Student: The target is a bacterial SnoaL-like domain-containing protein: MSRPEPLARWHAIAESRDPAGLAGLLAEDVTFRSPAVHTPQEGRDLTTAYLSAAIVVLGPTLTYVREWYDASSAVLEFRAELDGLSVHGIDMLTWGADGRLTDFTVMVRPFTGLQKLIELMAAELFGQ

The starting binder is a nanobody: EVQLVESGGGLVQPGRSLTLSCAASGFTRDLDVYGWYRQAPGKQRELVAAILFGAARLADSVKGRFTISRDNAKNSIYLQMNSLRPEDTALYYCAALSLSRSVRYWGQGTQVTVSS

Co-folded model of the target and the binder:
Amino acid sequence: MSRPEPLARWHAIAESRDPAGLAGLLAEDVTFRSPAVHTPQEGRDLTTAYLSAAIVVLGPTLTYVREWYDASSAVLEFRAELDGLSVHGIDMLTWGADGRLTDFTVMVRPFTGLQKLIELMAAELFGQ
Amino acid sequence: EVQLVESGGGLVQPGRSLTLSCAASGFTRDLDVYGWYRQAPGKQRELVAAILFGAARLADSVKGRFTISRDNAKNSIYLQMNSLRPEDTALYYCAALSLSRSVRYWGQGTQVTVSS
Repeated sequence: MSRPEPLARWHAIAESRDPAGLAGLLAEDVTFRSPAVHTPQEGRDLTTAYLSAAIVVLGPTLTYVREWYDASSAVLEFRAELDGLSVHGIDMLTWGADGRLTDFTVMVRPFTGLQKLIELMAAELFGQ
Repeated sequence: EVQLVESGGGLVQPGRSLTLSCAASGFTRDLDVYGWYRQAPGKQRELVAAILFGAARLADSVKGRFTISRDNAKNSIYLQMNSLRPEDTALYYCAALSLSRSVRYWGQGTQVTVSS
């Protein structure tokens, strides 16, 4: 069984740790749902910025361990390690008929791993 | 337009504390990451602290001595500087980043001088 094309494109971006293809994968009105705050982040530019930083922060230690998908959505379970702290989470992707992502939702456990992730994201985004 | 105004700098003796404040005004709703940079004479500007979603990262040189916080109700960011050392002497800049607009806003800076 082969992955839906949008899911395969996401895997290629994540594995290469090169965010260059992100804007082409995201719908203009994509919603990004961070594990840290209630309020969704709207739009391709904002979503690209958060996902690009996440690829840099998580990429060196991230592995995908299980995935589930259908014709228009996927859930990808991942593990990572940041400064010796465990990060365990899921990426939930939804795409439209044109193959562009319309929702990217991230959930992360445990609390200490989530806190470390957001700390490193802050420095990555702000330091650029 | 967004404006950032720092305050709280001054001359202090080593070992003492200062709190820097940064008031943000204007269209601040899509500012995402806030923080502080500093620049000592003859040196490059360096990141001191950043805060995103209430989670903070401090530069190694100030860990354990400085903390950063944000008060959303006042649109203000604070840098608490404890156990100040002469090497902390610098012009301190508040900054804020809008990811959606790809724009970084800067304050004018507030001078901190640590000297006997």

Where do they meet?

Tutor: The site includes the target's C-terminal helix, around I118 to F126, a helix bearing L46, A49 and Y50, and a loop with A36 and V37. The binder brings all three CDRs and some framework to it. Numbering is sequential along each chain, with no antibody scheme. The structures are generated by a model, and binding effects are predicted from them rather than measured.

Student: The starting design is our first incumbent, the best so far. How is the thermodynamic favourability of binding affected by the substitution G35Y?

Tutor: It is predicted to go down sharply. G35, in CDR1, only grazes target F126, and with tyrosine the binder has no reliable placement. There is probably too little room for a ring.

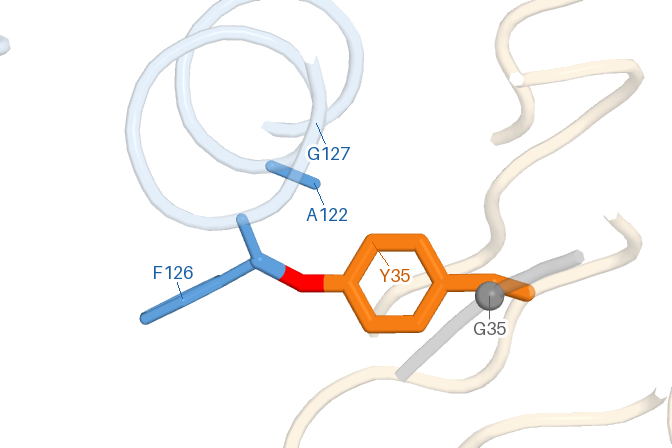
G35Y near target A122, F126 and G127, with the old side chain gray, the new one orange and target residues blue. In every panel, a dashed line is a polar contact in that particular model; the text goes by what most predictions agree on, which may be fewer bonds.

Student: Is the effect of R104L on affinity positive, negative, or null?

Tutor: Negative, by prediction. R104, in CDR3, lies against target F126 and hydrogen-bonds to its backbone. Leucine keeps the packing but cannot make that bond, and binder Y37 also loses its bond and packing with F126. Nonpolar contact alone seems a poor replacement.

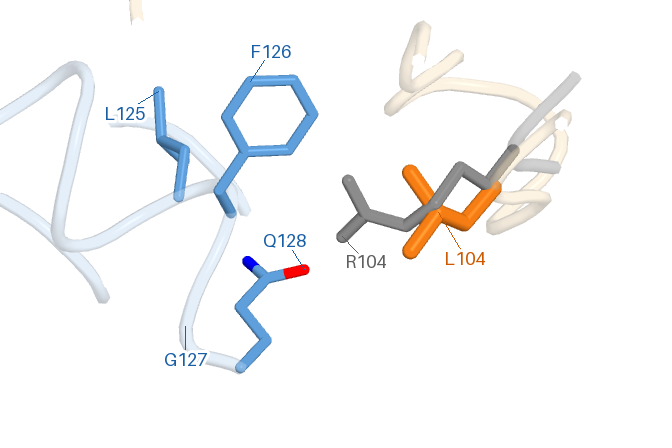
R104L beside target L125, F126, G127 and Q128.

Student: In which direction does D32N push binding?

Tutor: Strongly upward in the model, so this becomes the incumbent. Either CDR1 residue merely brushes target Q41, L46 and Y50. Elsewhere, binder R104 gains a hydrogen bond to the backbone of target Q128, while binder L52 stops packing against target Y50. Shedding a charge may make this edge easier to bury, but the local contacts do not explain so large a gain.

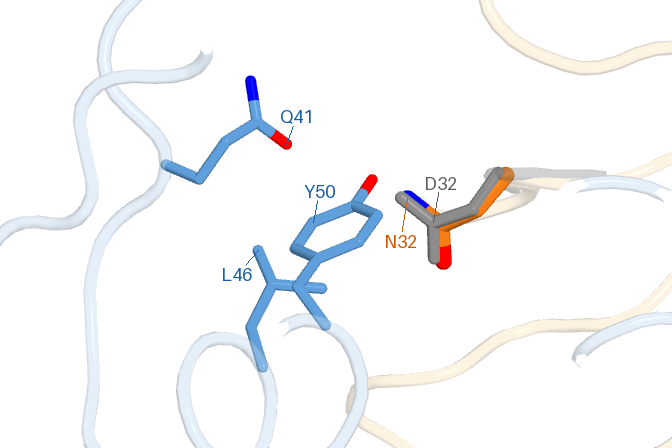
D32N with target Q41, L46 and Y50.

Student: True or false: A55V/A56G makes the nanobody a weaker binder.

Tutor: False, it is predicted to become stronger, and both substitutions are carried forward. In CDR2, valine rests on target I118 and E119 as alanine does, while position 56 still only skims E119. Binder R57 gains a salt bridge to target E119 and loses packing with target L120. Valine may fill the space better, or glycine may relax the loop; this step cannot separate them.

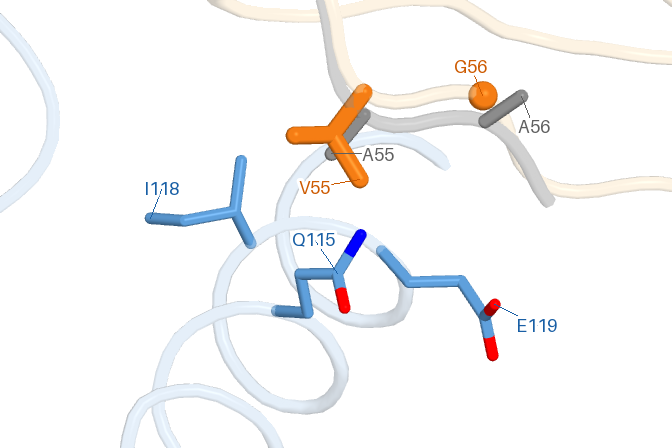
A55V/A56G with target Q115, I118 and E119.

Student: Does the nanobody bind the target better with L97M?

Tutor: No, it is expected to bind far worse. L97, in CDR3, hardly reaches target L125, and methionine finds no stable contact. The whole binder shifts: its N32 bonds to target Q41 and its L52 meets target L125 and F126, but its V33 loses those two and its Y37 loses the F126 backbone bond. That rearrangement is the likely cost.

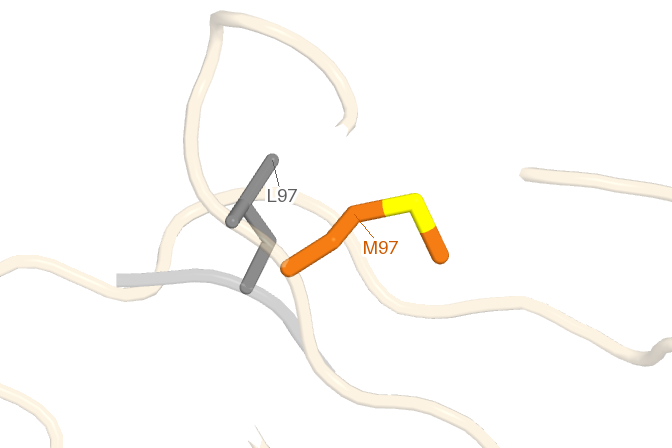
L97M, with the old binder laid onto the new pose and no target residue close enough to draw.

Student: Should R57S be considered a gain-of-binding variant?

Tutor: Yes, it gains predicted binding and becomes the incumbent. R57, in CDR2, forms salt bridges with target D83 and E119 and packs against E119 and A123, but sits near the target's positive K116. Serine stays against E119 and hydrogen-bonds to its backbone. That bond and relief from repulsion plausibly outweigh the lost bridges.

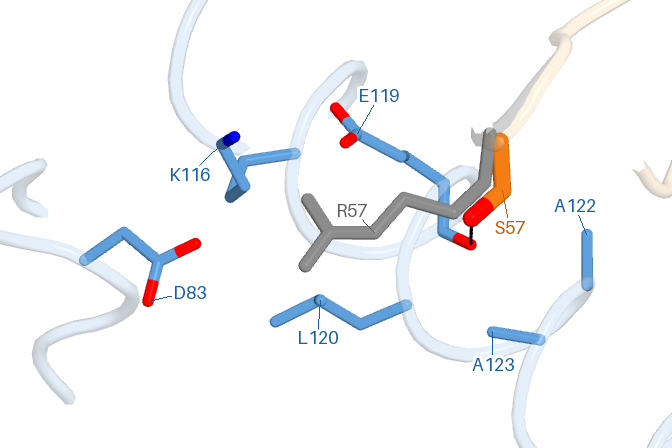
R57S among target D83, K116, E119 and A123.

Student: What does V55N do to the thermodynamic favourability of binding?

Tutor: The computed favourability goes down. Binder V55 covers target I118 and E119, whereas asparagine keeps only I118. A polar amide probably suits this helix surface less than valine's compact hydrocarbon branch.

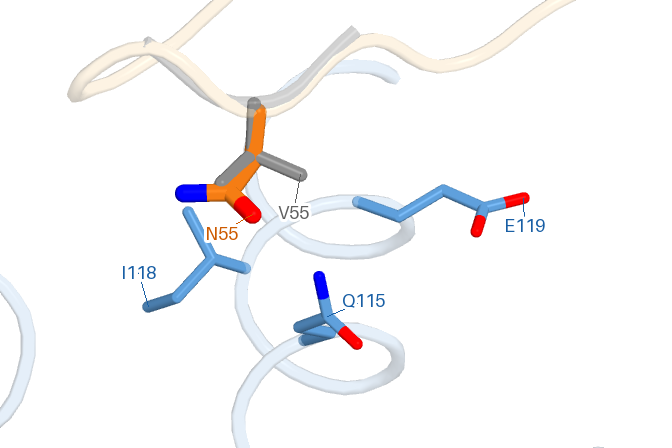
V55N beside target Q115, I118 and E119.

Student: Is the effect of F53N on affinity positive, negative, or null?

Tutor: The predicted effect is strongly negative. The F53 ring, in CDR2, nestles among target S34, A36, V37, Q41, Y50 and I118, linking the loop and both helices. Asparagine holds none of these steadily, presumably being too small and polar for this largely hydrophobic pocket.

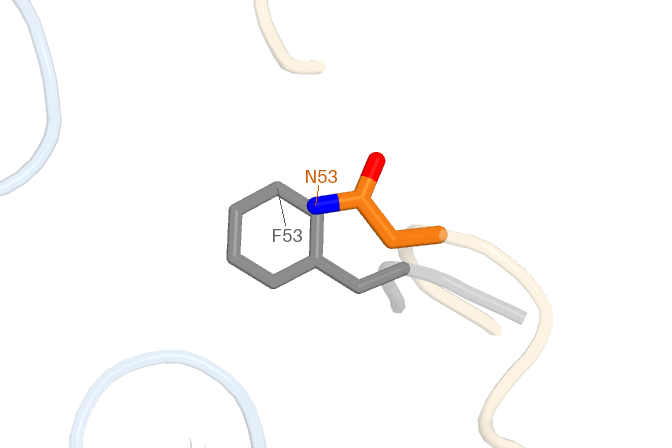
F53N, with the old binder laid onto the new pose and no target residue near enough to show.

Student: Which way does I51L push binding?

Tutor: Nowhere much; predicted binding stays put, and so does the incumbent. Both CDR2 side chains make only glancing contact with target A122, so exchanging these isomers probably changes little that the target meets.

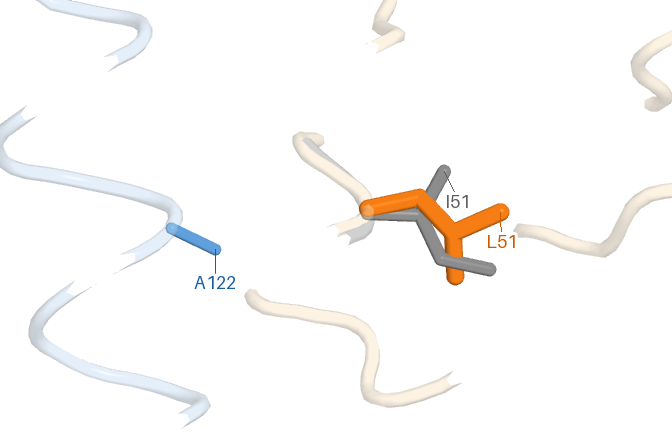
I51L near target A122.

Student: True or false: L97N weakens binding.

Tutor: False; modelled binding barely shifts. Leucine lightly touches target L125 and F126, while asparagine hydrogen-bonds to the L125 backbone. The bond may only repay the cost of taking the amide out of water. The incumbent keeps L97.

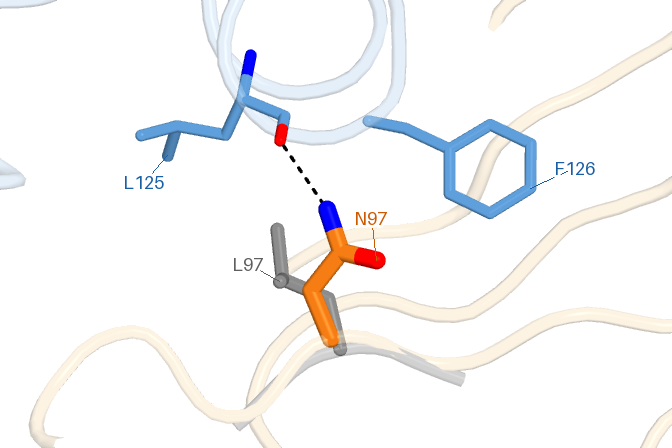
L97N beside target L125 and F126.

Student: Does the nanobody bind better with G35P/V55N?

Tutor: No, far worse by prediction. In the incumbent, G35 sits just within reach of target F126, and V55 lies on target I118 and E119. The variant has no trustworthy pose from which to read contacts. V55N alone costs less, which suggests that proline adds damage, perhaps by distorting the backbone.

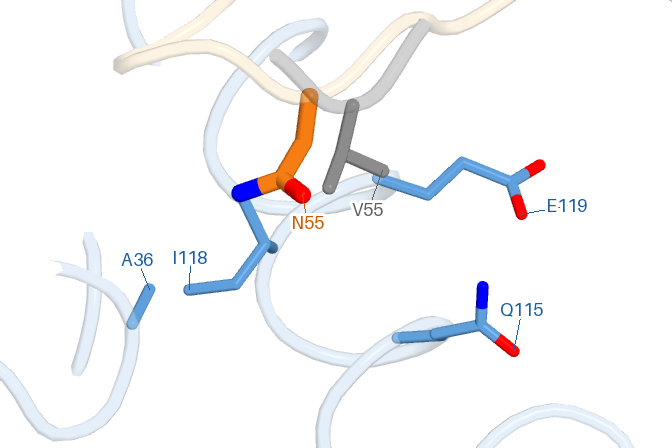
V55N near target A36, Q115, I118 and E119, with the variant laid onto the earlier design's pose.

Student: Does F53D count as a gain-of-binding variant?

Tutor: No, it is predicted to lose a great deal. Aspartate retains target A36 and V37 but gives up S34, Q41, Y50 and I118. It likely underfills the pocket while putting a charge against nonpolar side chains.

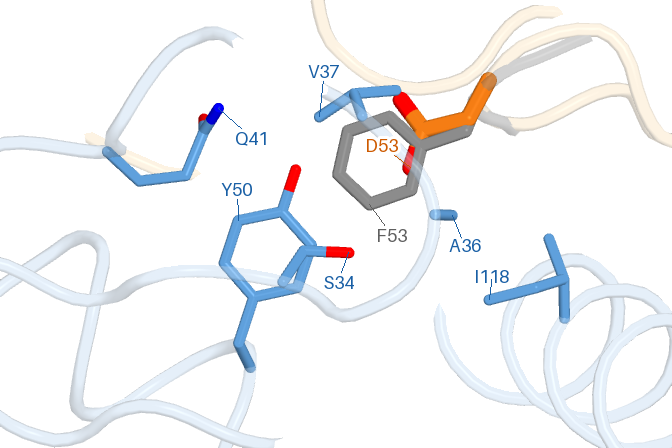
F53D with target S34, A36, V37, Q41, Y50 and I118.

Student: How does the favourability of binding respond to V33A/F53A?

Tutor: It goes down in the model. In CDR1, A33 keeps target F126 but loses L125, and binder A53 scarcely reaches target A36, V37 and I118. Binder A95 also loses target F126. New packing, of binder L52 and L97 on target L125 and binder S100 on target L46, may cushion the loss. Neither substitution's share can be isolated.

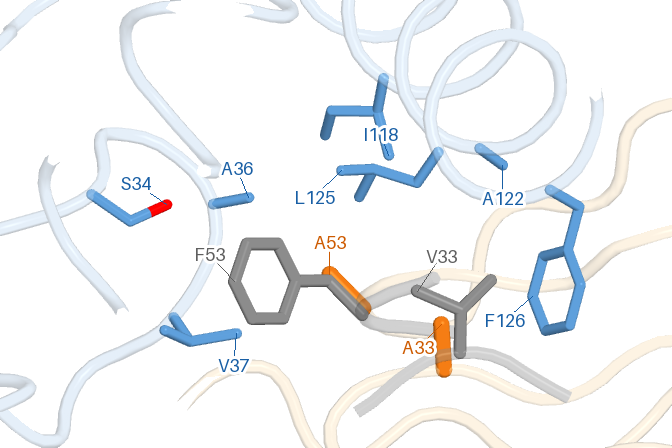
V33A/F53A with target A36, V37, I118, L125 and F126.

Student: Is the effect of F53W positive, negative, or null?

Tutor: About null for predicted affinity, so the incumbent keeps F53. Tryptophan occupies the same pocket, gaining target F32 and losing Q41. A larger aromatic ring seems tolerated without adding anything.

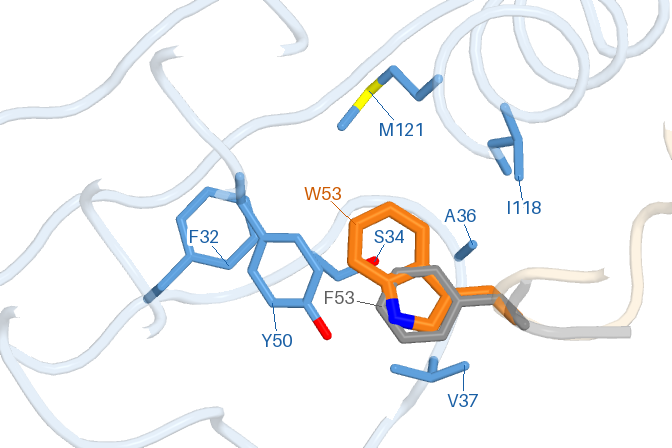
F53W among target F32, S34, A36, V37, Y50 and I118.

Student: In which direction does F53M/S100Y push binding?

Tutor: Steeply downward, as computed. Methionine keeps the ring's partners except target Q41, and Y100, in CDR3, only skirts target D45 and L46, as serine does. These contacts do not explain the drop, and either substitution could be responsible.

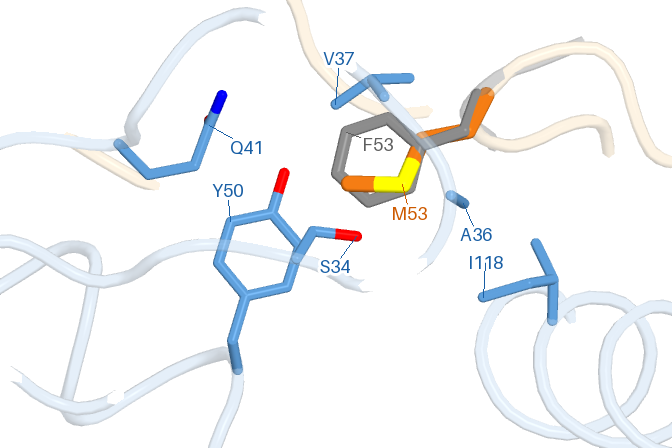
F53M with target S34, A36, V37, Q41, Y50 and I118.

Student: True or false: V55L makes the nanobody a weaker binder.

Tutor: True, it is predicted to become weaker. Leucine keeps target I118 but trades E119 for Q115, and binder K63 comes near the like-charged target K116. Shape appears to matter here as well as hydrophobicity.

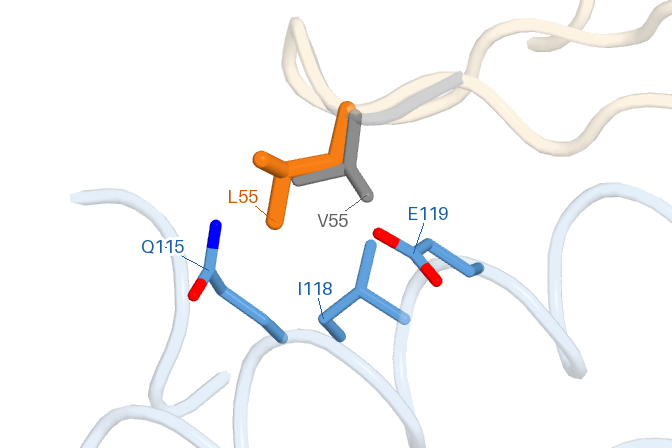
V55L beside target Q115, I118 and E119.

Student: Which design is best overall?

Tutor: The incumbent carrying D32N/A55V/A56G/R57S, which has a confidently modelled interface and is predicted to bind far better than the start: EVQLVESGGGLVQPGRSLTLSCAASGFTRDLNVYGWYRQAPGKQRELVAAILFGVGSLADSVKGRFTISRDNAKNSIYLQMNSLRPEDTALYYCAALSLSRSVRYWGQGTQVTVSS

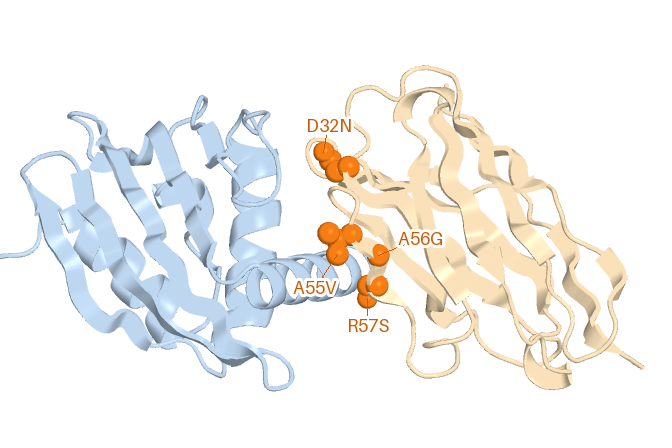
The final complex, with the target pale blue, the binder pale orange and side chains that differ from the start as orange spheres.

Student: What does this target want from a binder?

Tutor: The predictions favor an aromatic ring at binder position 53, filling the pocket around target V37, Y50 and I118. They also favor enclosing target F126 with binder V33, Y37, L47, A50 and A95, while binder Y37 and R104 hydrogen-bond to its backbone. Binder L52 and L99 add hydrophobic contact along the helices, though no step varies them.

Around that core, they favor neutral asparagine at binder position 32, valine at 55 together with glycine at 56, and a small hydrogen-bonding serine at 57. They disfavor tyrosine or proline at 35, small polar or charged residues at 53, asparagine or leucine at 55, methionine at 97, leucine at 104 and, more tentatively, positive charge near target K116.